Designing a nanobody against a high-potential iron-sulfur protein

The site on this high-potential iron-sulfur protein from Betaproteobacteria posed a problem of mixed chemistry. Built mostly from loops, it set nonpolar leucine, isoleucine, proline and valine side chains among amides and exposed backbone. A binder covering such a surface must displace water from the nonpolar parts without stranding the polar groups.

The target sequence was: MQTSRRQFMIVAASLASSAALLSKESQAAEMLSESDPTAQTLGYKENATKVDKAKFPKYQAGEACDNCSLYQGKAGAANGPCPIYAGKLVAAKGWCNAYVKKA

The starting nanobody was: DVQLQASGGGSVQAGGSLRLSCVASQNLTDKNLVGWYRQVPGSQRERVALITKDIILYAGSVEGRFTISRDNAKNSIYLQMNNLKPEDSAVYYCRAWVRRGYWGQGTQVTVSS

Backbone model:
């Protein structure tokens, strides 16, 4: 039994190396924290139903990042980039006071 | 493609004012995010100001001194820069998001002491 060596091992090492390279090249985007200063100023919540309506009376039920014209996430994705937050990822079901209804 | 043409840069003494203009090749509406960025050689472009339909955001270093505005009828974006300081010297770029982000060509601002 000489096959050895293990193409699985080599493949696993290659995947790990590829993942590390891909991680470095794609590490531009991180999740926006609700504690981020801009997020706090705009009342961002990862769950739109938890928005403080007393502070942000513009909010209406049904508004969320995934129906905001500024949101750049793919349809169906759980999160995606938003240019308001320098490309950080926002939750698709989140909301903030910069919300603009999609046409 | 959307083309953005920025202008209005120049040299000015500290305390002076400049107004930057940026004209888009397509109609912009309040649903388009627009803004101004700046870059000092050797650094990344940094956000200076953004404007949406309801919200304007400024970098803390320019708040109170710079004003972003837009005139959708003229497809134009403006940056009024007052009380300029030497640290405001940079190349200024406008940006607009129309389905994706587009950059304008830069216009140089130089503030001397």
């Amino acid at each position: 039994m000489q096959t050895s060596r293990r193409q699985f091992m080599i493949v696993a090492a290659s995947l790990a190396s590829s993942a590390a390279l891909l991680s470095k090249e794609s590490q531009a985007a991180e999740m926006l924290s609700e504690s981020d200063p801009t997020a706090q100023t705009l009342g961002y919540k990862e769950n739109a139903t938890k928005v403080d309506k007393a502070k942000f009376p513009k909010y209406q039920a049904g508004e969320a990042c995934d129906n905001c014209s500024l949101y750049q996430g793919k349809a169906g994705a759980a999160n995606g980039p938003c240019p308001i937050y320098a490309g950080k990822l926002v939750a698709a079901k989140g909301w903030c006071n910069a919300y603009v209804k999609k046409a | 493609d959307v083309q953005l043409q920025a202008s209005g840069g120049g040299s000015v003494q500290a305390g002076g004012s400049l107004r930057l203009s940026c004209v888009a090749s397509q109609n912009l509406t309040d649903k388009n995010l627009v803004g101004w960025y700046r870059q000092v050689p050797g650094s990344q472009r940094e956000r200076v100001a953004l404007i949406t339909k309801d919200i304007i955001l400024y970098a803390g270093s320019v708040e109170g001194r710079f004003t972003i505005s837009r005139d959708n009828a003229k497809n134009s974006i403006y940056l009024q820069m007052n009380n300029l300081k030497p640290e405001d010297s940079a190349v200024y770029y406008c940006r607009a998001w129309v389905r994706r982000g587009y950059w304008g060509q830069g216009t140089q601002v130089t503030v001397s002491s």

Residues are numbered sequentially along each chain, not by an antibody scheme. All structures and outcomes here were computed, and none was confirmed by experiment.

In the starting model, the binder's CDR1 laid K31 against target V100 and L33 against target P83 and I84, while framework R47 hydrogen-bonded to the backbone of target I84. In CDR2, D54 formed a salt bridge with target K58, I55 met target L42, N97 and A98, and L57 touched target T38. W97 in CDR3 rested on target P83. Each candidate carried two replacements in the baseline, the best binder up to that point.

1. K31E with L57W gave a large predicted loss. The binder's K31 had lain against target V100 and its L57 against target T38, but the candidate could not be placed reliably. Either the charge reversal in CDR1 or the bulky indole in CDR2 may have been responsible, and the starting design remained the baseline.

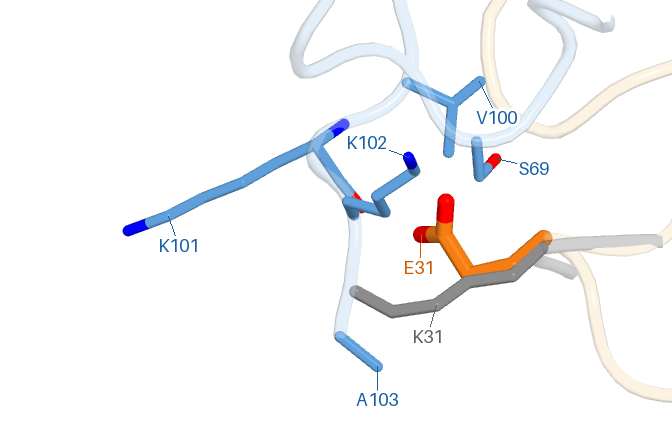
K31E is overlaid on the baseline pose near target S69, V100 and K101, with the old side chain gray, the new one orange and target residues blue. Here and below, any dashes link polar atoms that lie close in one sampled model; the text counts only contacts that most of the models share.

2. L33M with W97I led to a predicted loss. Both original side chains had touched target P83, and the leucine also reached target I84. A more flexible chain and a smaller, nonaromatic one may have covered this patch less well, although no dependable pose emerged to show it.

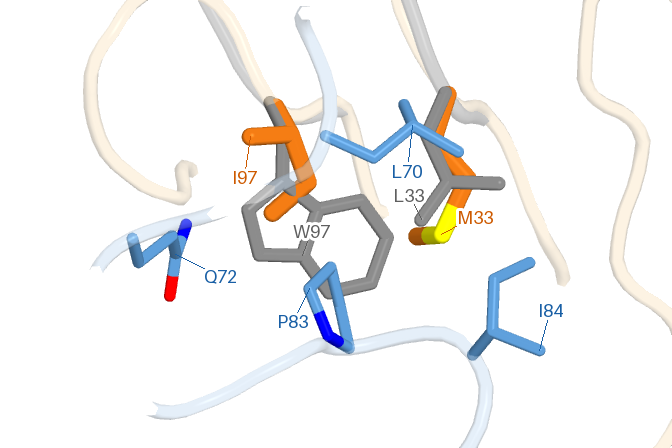
L33M and W97I are overlaid on the baseline pose beside target L70, Q72, P83 and I84.

3. K31T with W97H left the prediction essentially unchanged. Threonine kept the contact with target V100, and histidine touched target L70 and Q72 as well as P83, while binder I55 lost target N97. This suggested that neither the lysine's charge nor the full indole was indispensable, at least in this pairing. Neither replacement was carried forward.

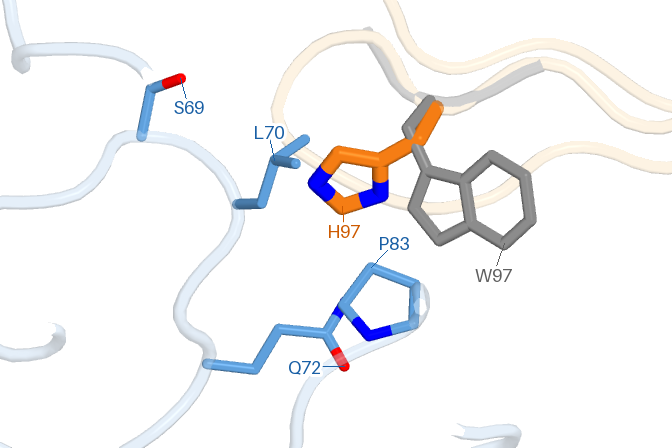
W97H appears near target L70, Q72 and P83, with the old binder overlaid on the new pose.

4. Pairing W97Y with G101P, both in CDR3, produced a predicted loss. The tryptophan had rested on target P83, the glycine had no stable partner, and the new contacts were uncertain. Tyrosine preserved an aromatic ring, but proline restricts the backbone far more than glycine and could have reshaped the loop.

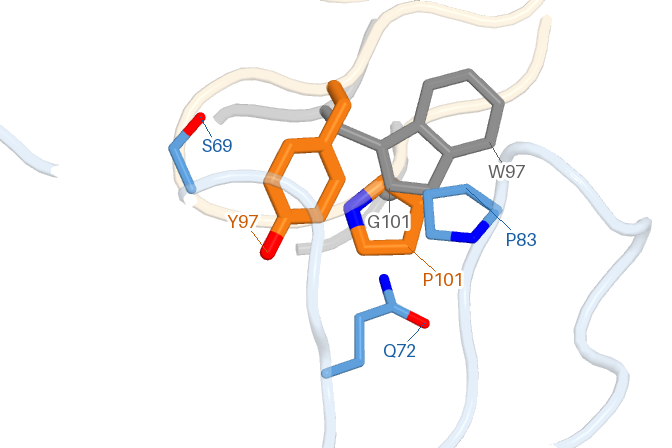
W97Y and G101P are shown with target S69, Q72 and P83.

5. L33F with L50M brought a large predicted loss. Binder L33 had sat against target P83 and I84, which L50 in CDR2 only grazed. With no trustworthy pose for the candidate, crowding of that shared patch by the phenyl ring was one possible reading.

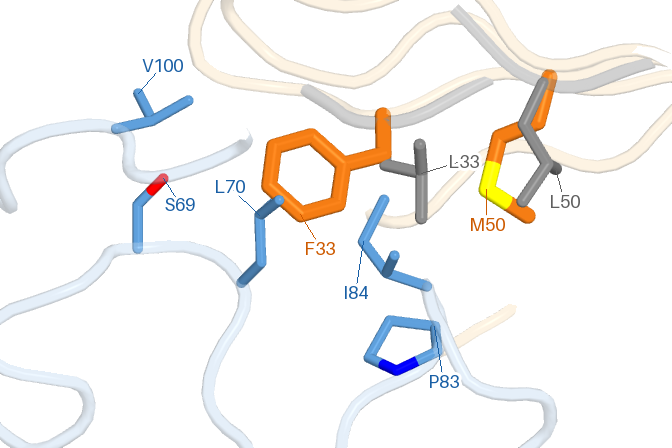
L33F and L50M are overlaid on the baseline pose near target L70, P83 and I84.

6. K31D with T52F resulted in a predicted loss. The lysine had contacted target V100, while the CDR2 threonine had brushed target I84, A98 and V100. Aspartate lacks lysine's long hydrocarbon stem and phenylalanine needs much more room than threonine, but the candidate's placement was too uncertain to assess either effect.

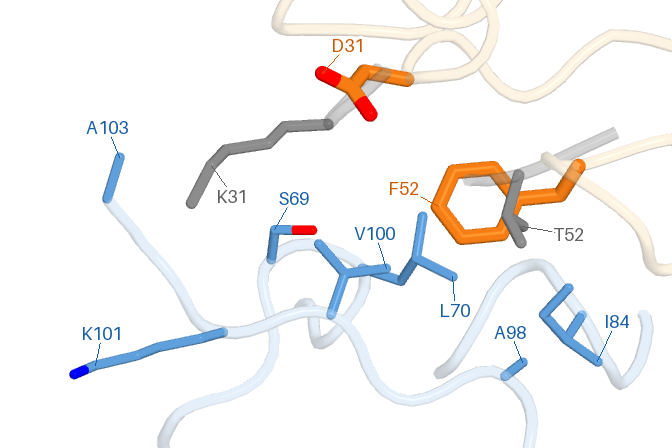
T52F and K31D are shown with target L70, I84, A98, V100 and K101.

7. Combining T52F with W97Q gave a predicted loss. A ring replaced the lightly engaged threonine, and a polar amide replaced the indole on target P83. No reliable pose resulted, so the cost could not be traced to either the added bulk or the reduced nonpolar cover.

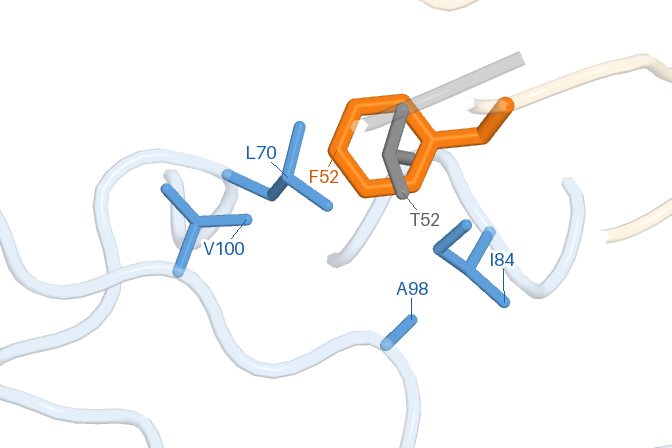
T52F is shown among target L70, I84, A98 and V100.

8. For L33R with T52N, the predicted loss was large. The original residues had faced a mostly nonpolar stretch comprising target P83, I84, A98 and V100, and the new contacts could not be established. Burying a charge or an amide there would plausibly strip away water without supplying enough polar partners.

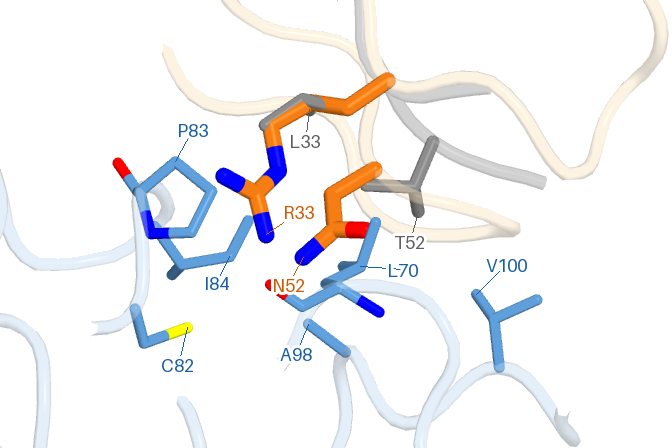
L33R and T52N are overlaid on the baseline pose near target P83, I84, A98 and V100.

9. L33V with I55Y caused a large predicted loss. Valine shortened the side chain that had reached target P83 and I84, and tyrosine enlarged the one beside target L42, N97 and A98. A gap at one position or a clash at the other could explain why the model found no convincing arrangement.

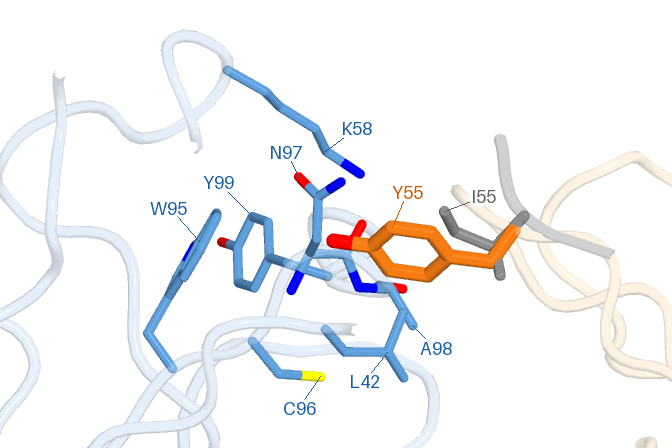
I55Y is overlaid on the baseline pose near target L42, K58, N97 and A98.

10. L50F with D54W registered a predicted loss. Tryptophan could not preserve the aspartate's salt bridge to target K58, and phenylalanine added bulk where leucine had skimmed target P83 and I84. Either might have mattered, since the position of the new rings remained unresolved.

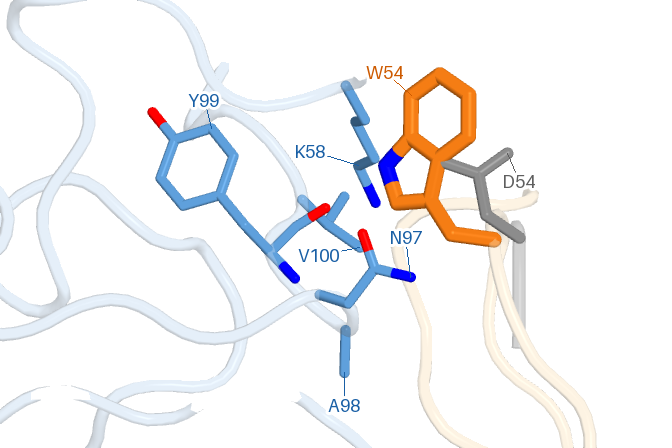
D54W is overlaid on the baseline pose beside target K58, N97 and Y99.

11. T52F with W97M yielded a predicted loss. Phenylalanine settled against target L70 and V100, and binder R47 gained a hydrogen bond to target T38. However, methionine gave up target P83 and only brushed target Q72, binder K31 lost target V100, and binder I55 lost target N97. The new contacts apparently did not make up for those surrendered.

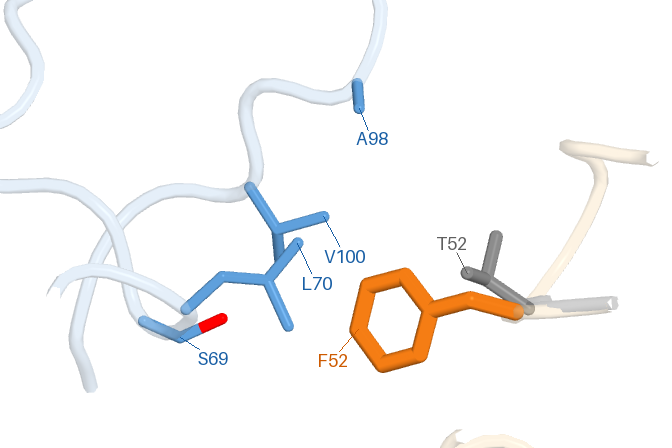
T52F appears near target L70, A98 and V100, with the old binder overlaid on the new pose.

12. L33M with K53R came out as a predicted loss. The leucine had engaged target P83 and I84, whereas the CDR2 lysine had no consistent contact. The candidate lacked a dependable pose. Its sharing L33M with candidate 2 cast suspicion on the methionine, without isolating it.

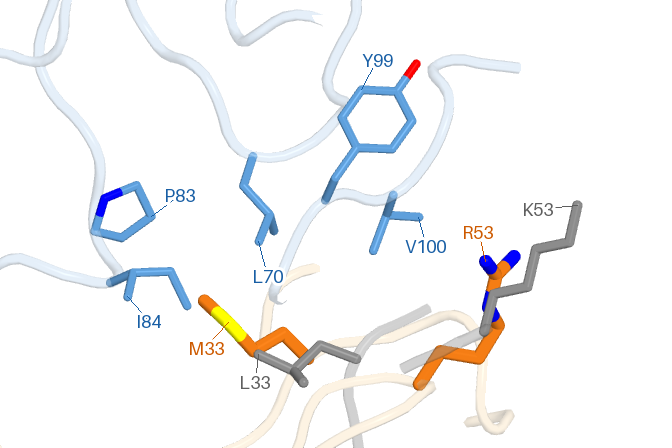
L33M and K53R are shown with target P83, I84, Y99 and V100.

13. I56M with G101S gave a predicted gain. Neither the CDR2 position nor the CDR3 position held a stable target contact before or after, and binder I55 lost its contact with target L42. The contacts therefore did not explain the result, although an indirect effect on loop shape was conceivable. Both replacements entered the baseline.

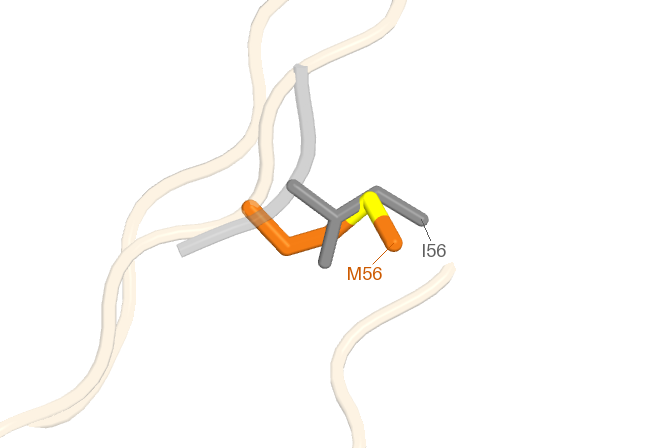
I56M is shown with no target residue close enough to be drawn.

14. L50V with I55H produced a large predicted loss against the new baseline. Binder L50 had lightly touched target P83 and I84, and binder I55 had leaned on target N97. The candidate could not be positioned with confidence, perhaps because a shorter chain and a polar ring offered too little nonpolar surface.

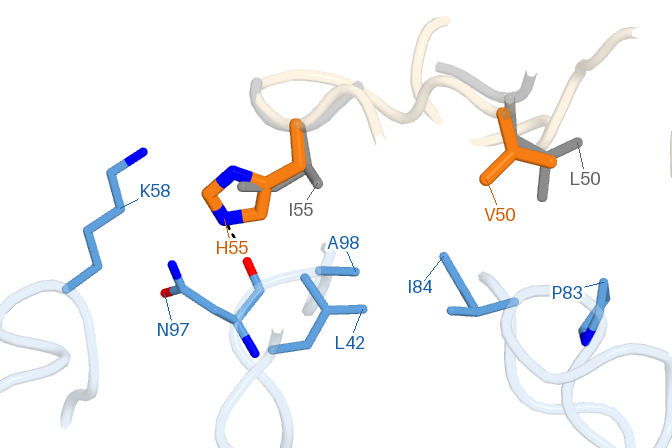
I55H and L50V are shown with target L42, P83, I84 and N97.

15. D54K with I55N led to a large predicted loss. Lysine put a positive charge where aspartate had paired with target K58, and asparagine made the side chain beside target N97 polar. Repulsion and weaker nonpolar packing were both plausible, but there was no reliable structure to distinguish them.

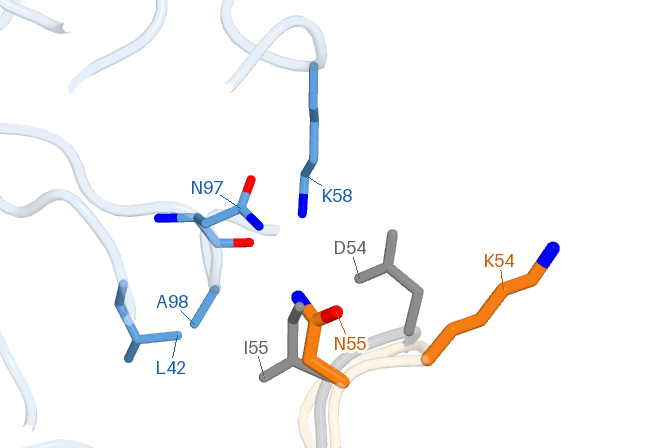
I55N and D54K are overlaid on the baseline pose near target L42, K58, N97 and A98.

16. T52I with L57M brought a large predicted gain. Where threonine had only grazed the surface, isoleucine fitted against target L70 and V100. Binder L57 had contacted target L42 and I84 in this baseline, and methionine retained the latter. The pose shifted, so that binder L33 also reached target L70 and binder K53 hydrogen-bonded to the backbone of target N97 and Y99. In exchange, binder K31 lost hydrogen bonds it had by then formed to target S69 and K101, and binder D54 lost its salt bridge to target K58. Isoleucine keeps threonine's branching near the backbone but is larger and wholly nonpolar, which may have suited this patch. The two effects could not be separated, and both replacements joined the baseline.

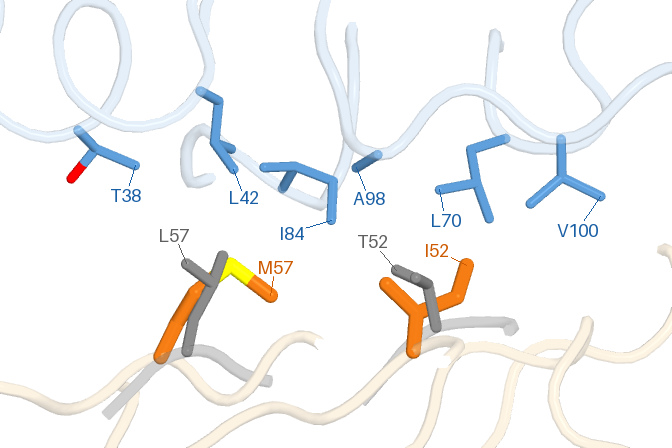
T52I and L57M are shown with target L42, L70, I84 and V100.

17. With I52M and I55V came a large predicted loss. Binder I52 had covered target L70 and V100, and binder I55 had lain against target L42 and A98. Both replacements stayed nonpolar, yet no credible pose was found, suggesting that shape or reach mattered at one or both positions.

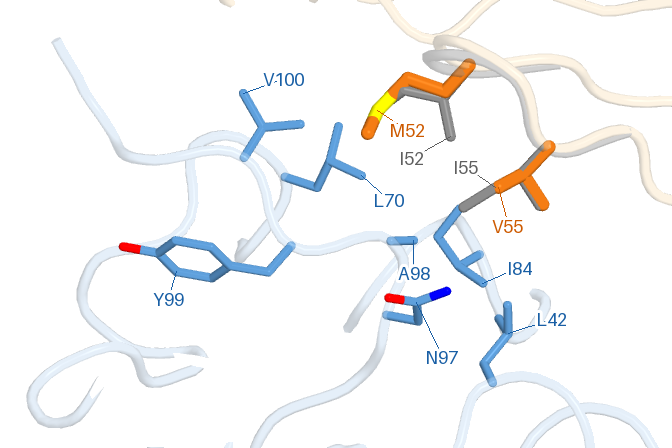
I52M and I55V are overlaid on the baseline pose near target L42, L70, A98 and V100.

18. L33V with I52F resulted in a large predicted loss. Both original side chains had touched target L70, with the leucine also on target P83 and I84 and the isoleucine on target V100. Shrinking one and enlarging the other may have spoiled their joint fit, although the new contacts were undetermined. The baseline stood.

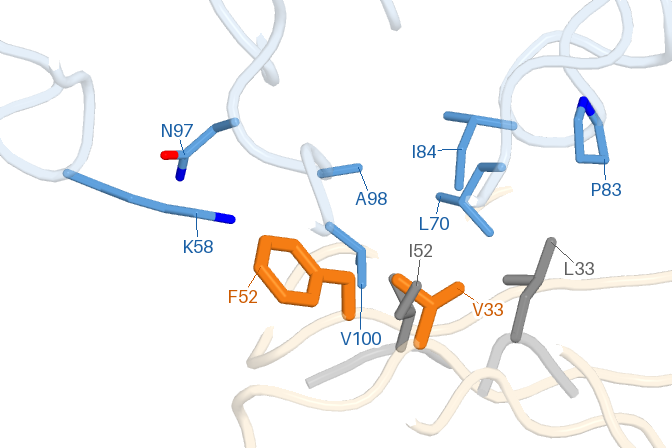
I52F and L33V are shown with target L70, P83, I84 and V100.

The best design overall was candidate 16, carrying T52I, I56M, L57M and G101S. It represented a large predicted gain over the start, with an interface modelled at moderate confidence.

Its sequence was: DVQLQASGGGSVQAGGSLRLSCVASQNLTDKNLVGWYRQVPGSQRERVALIIKDIMMYAGSVEGRFTISRDNAKNSIYLQMNNLKPEDSAVYYCRAWVRRSYWGQGTQVTVSS

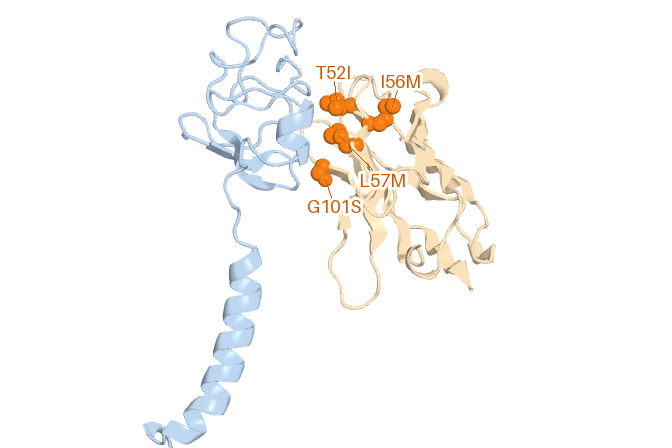
The final complex is shown with the target pale blue, the binder pale orange and the side chains of T52I, I56M, L57M and G101S as orange spheres.

For this target, the predictions favored closely fitted aliphatic side chains. Binder L33 covered target L70, P83 and I84, binder I52 met target L70 and V100, binder I55 met target L42 and A98, and binder M57 lay on target I84. Around them, the binder's long polar R47 and K53 bonded to target backbone. Binder K31 and W97 added cover on target V100 and P83 but tolerated threonine and histidine as a pair, while binder M56 and S101 were favored together without steady contacts.

The predictions argued against disturbing binder L33, L50 or I55, and against acidic residues at binder position 31 or phenylalanine at 52. Candidates replacing binder D54 also lost ground, although the best design did without its salt bridge. Because replacements came in pairs, each warning remains an inference. Overall, the models favored nonpolar side chains of matching size and branching over added aromatic bulk or new charge on the nonpolar patch.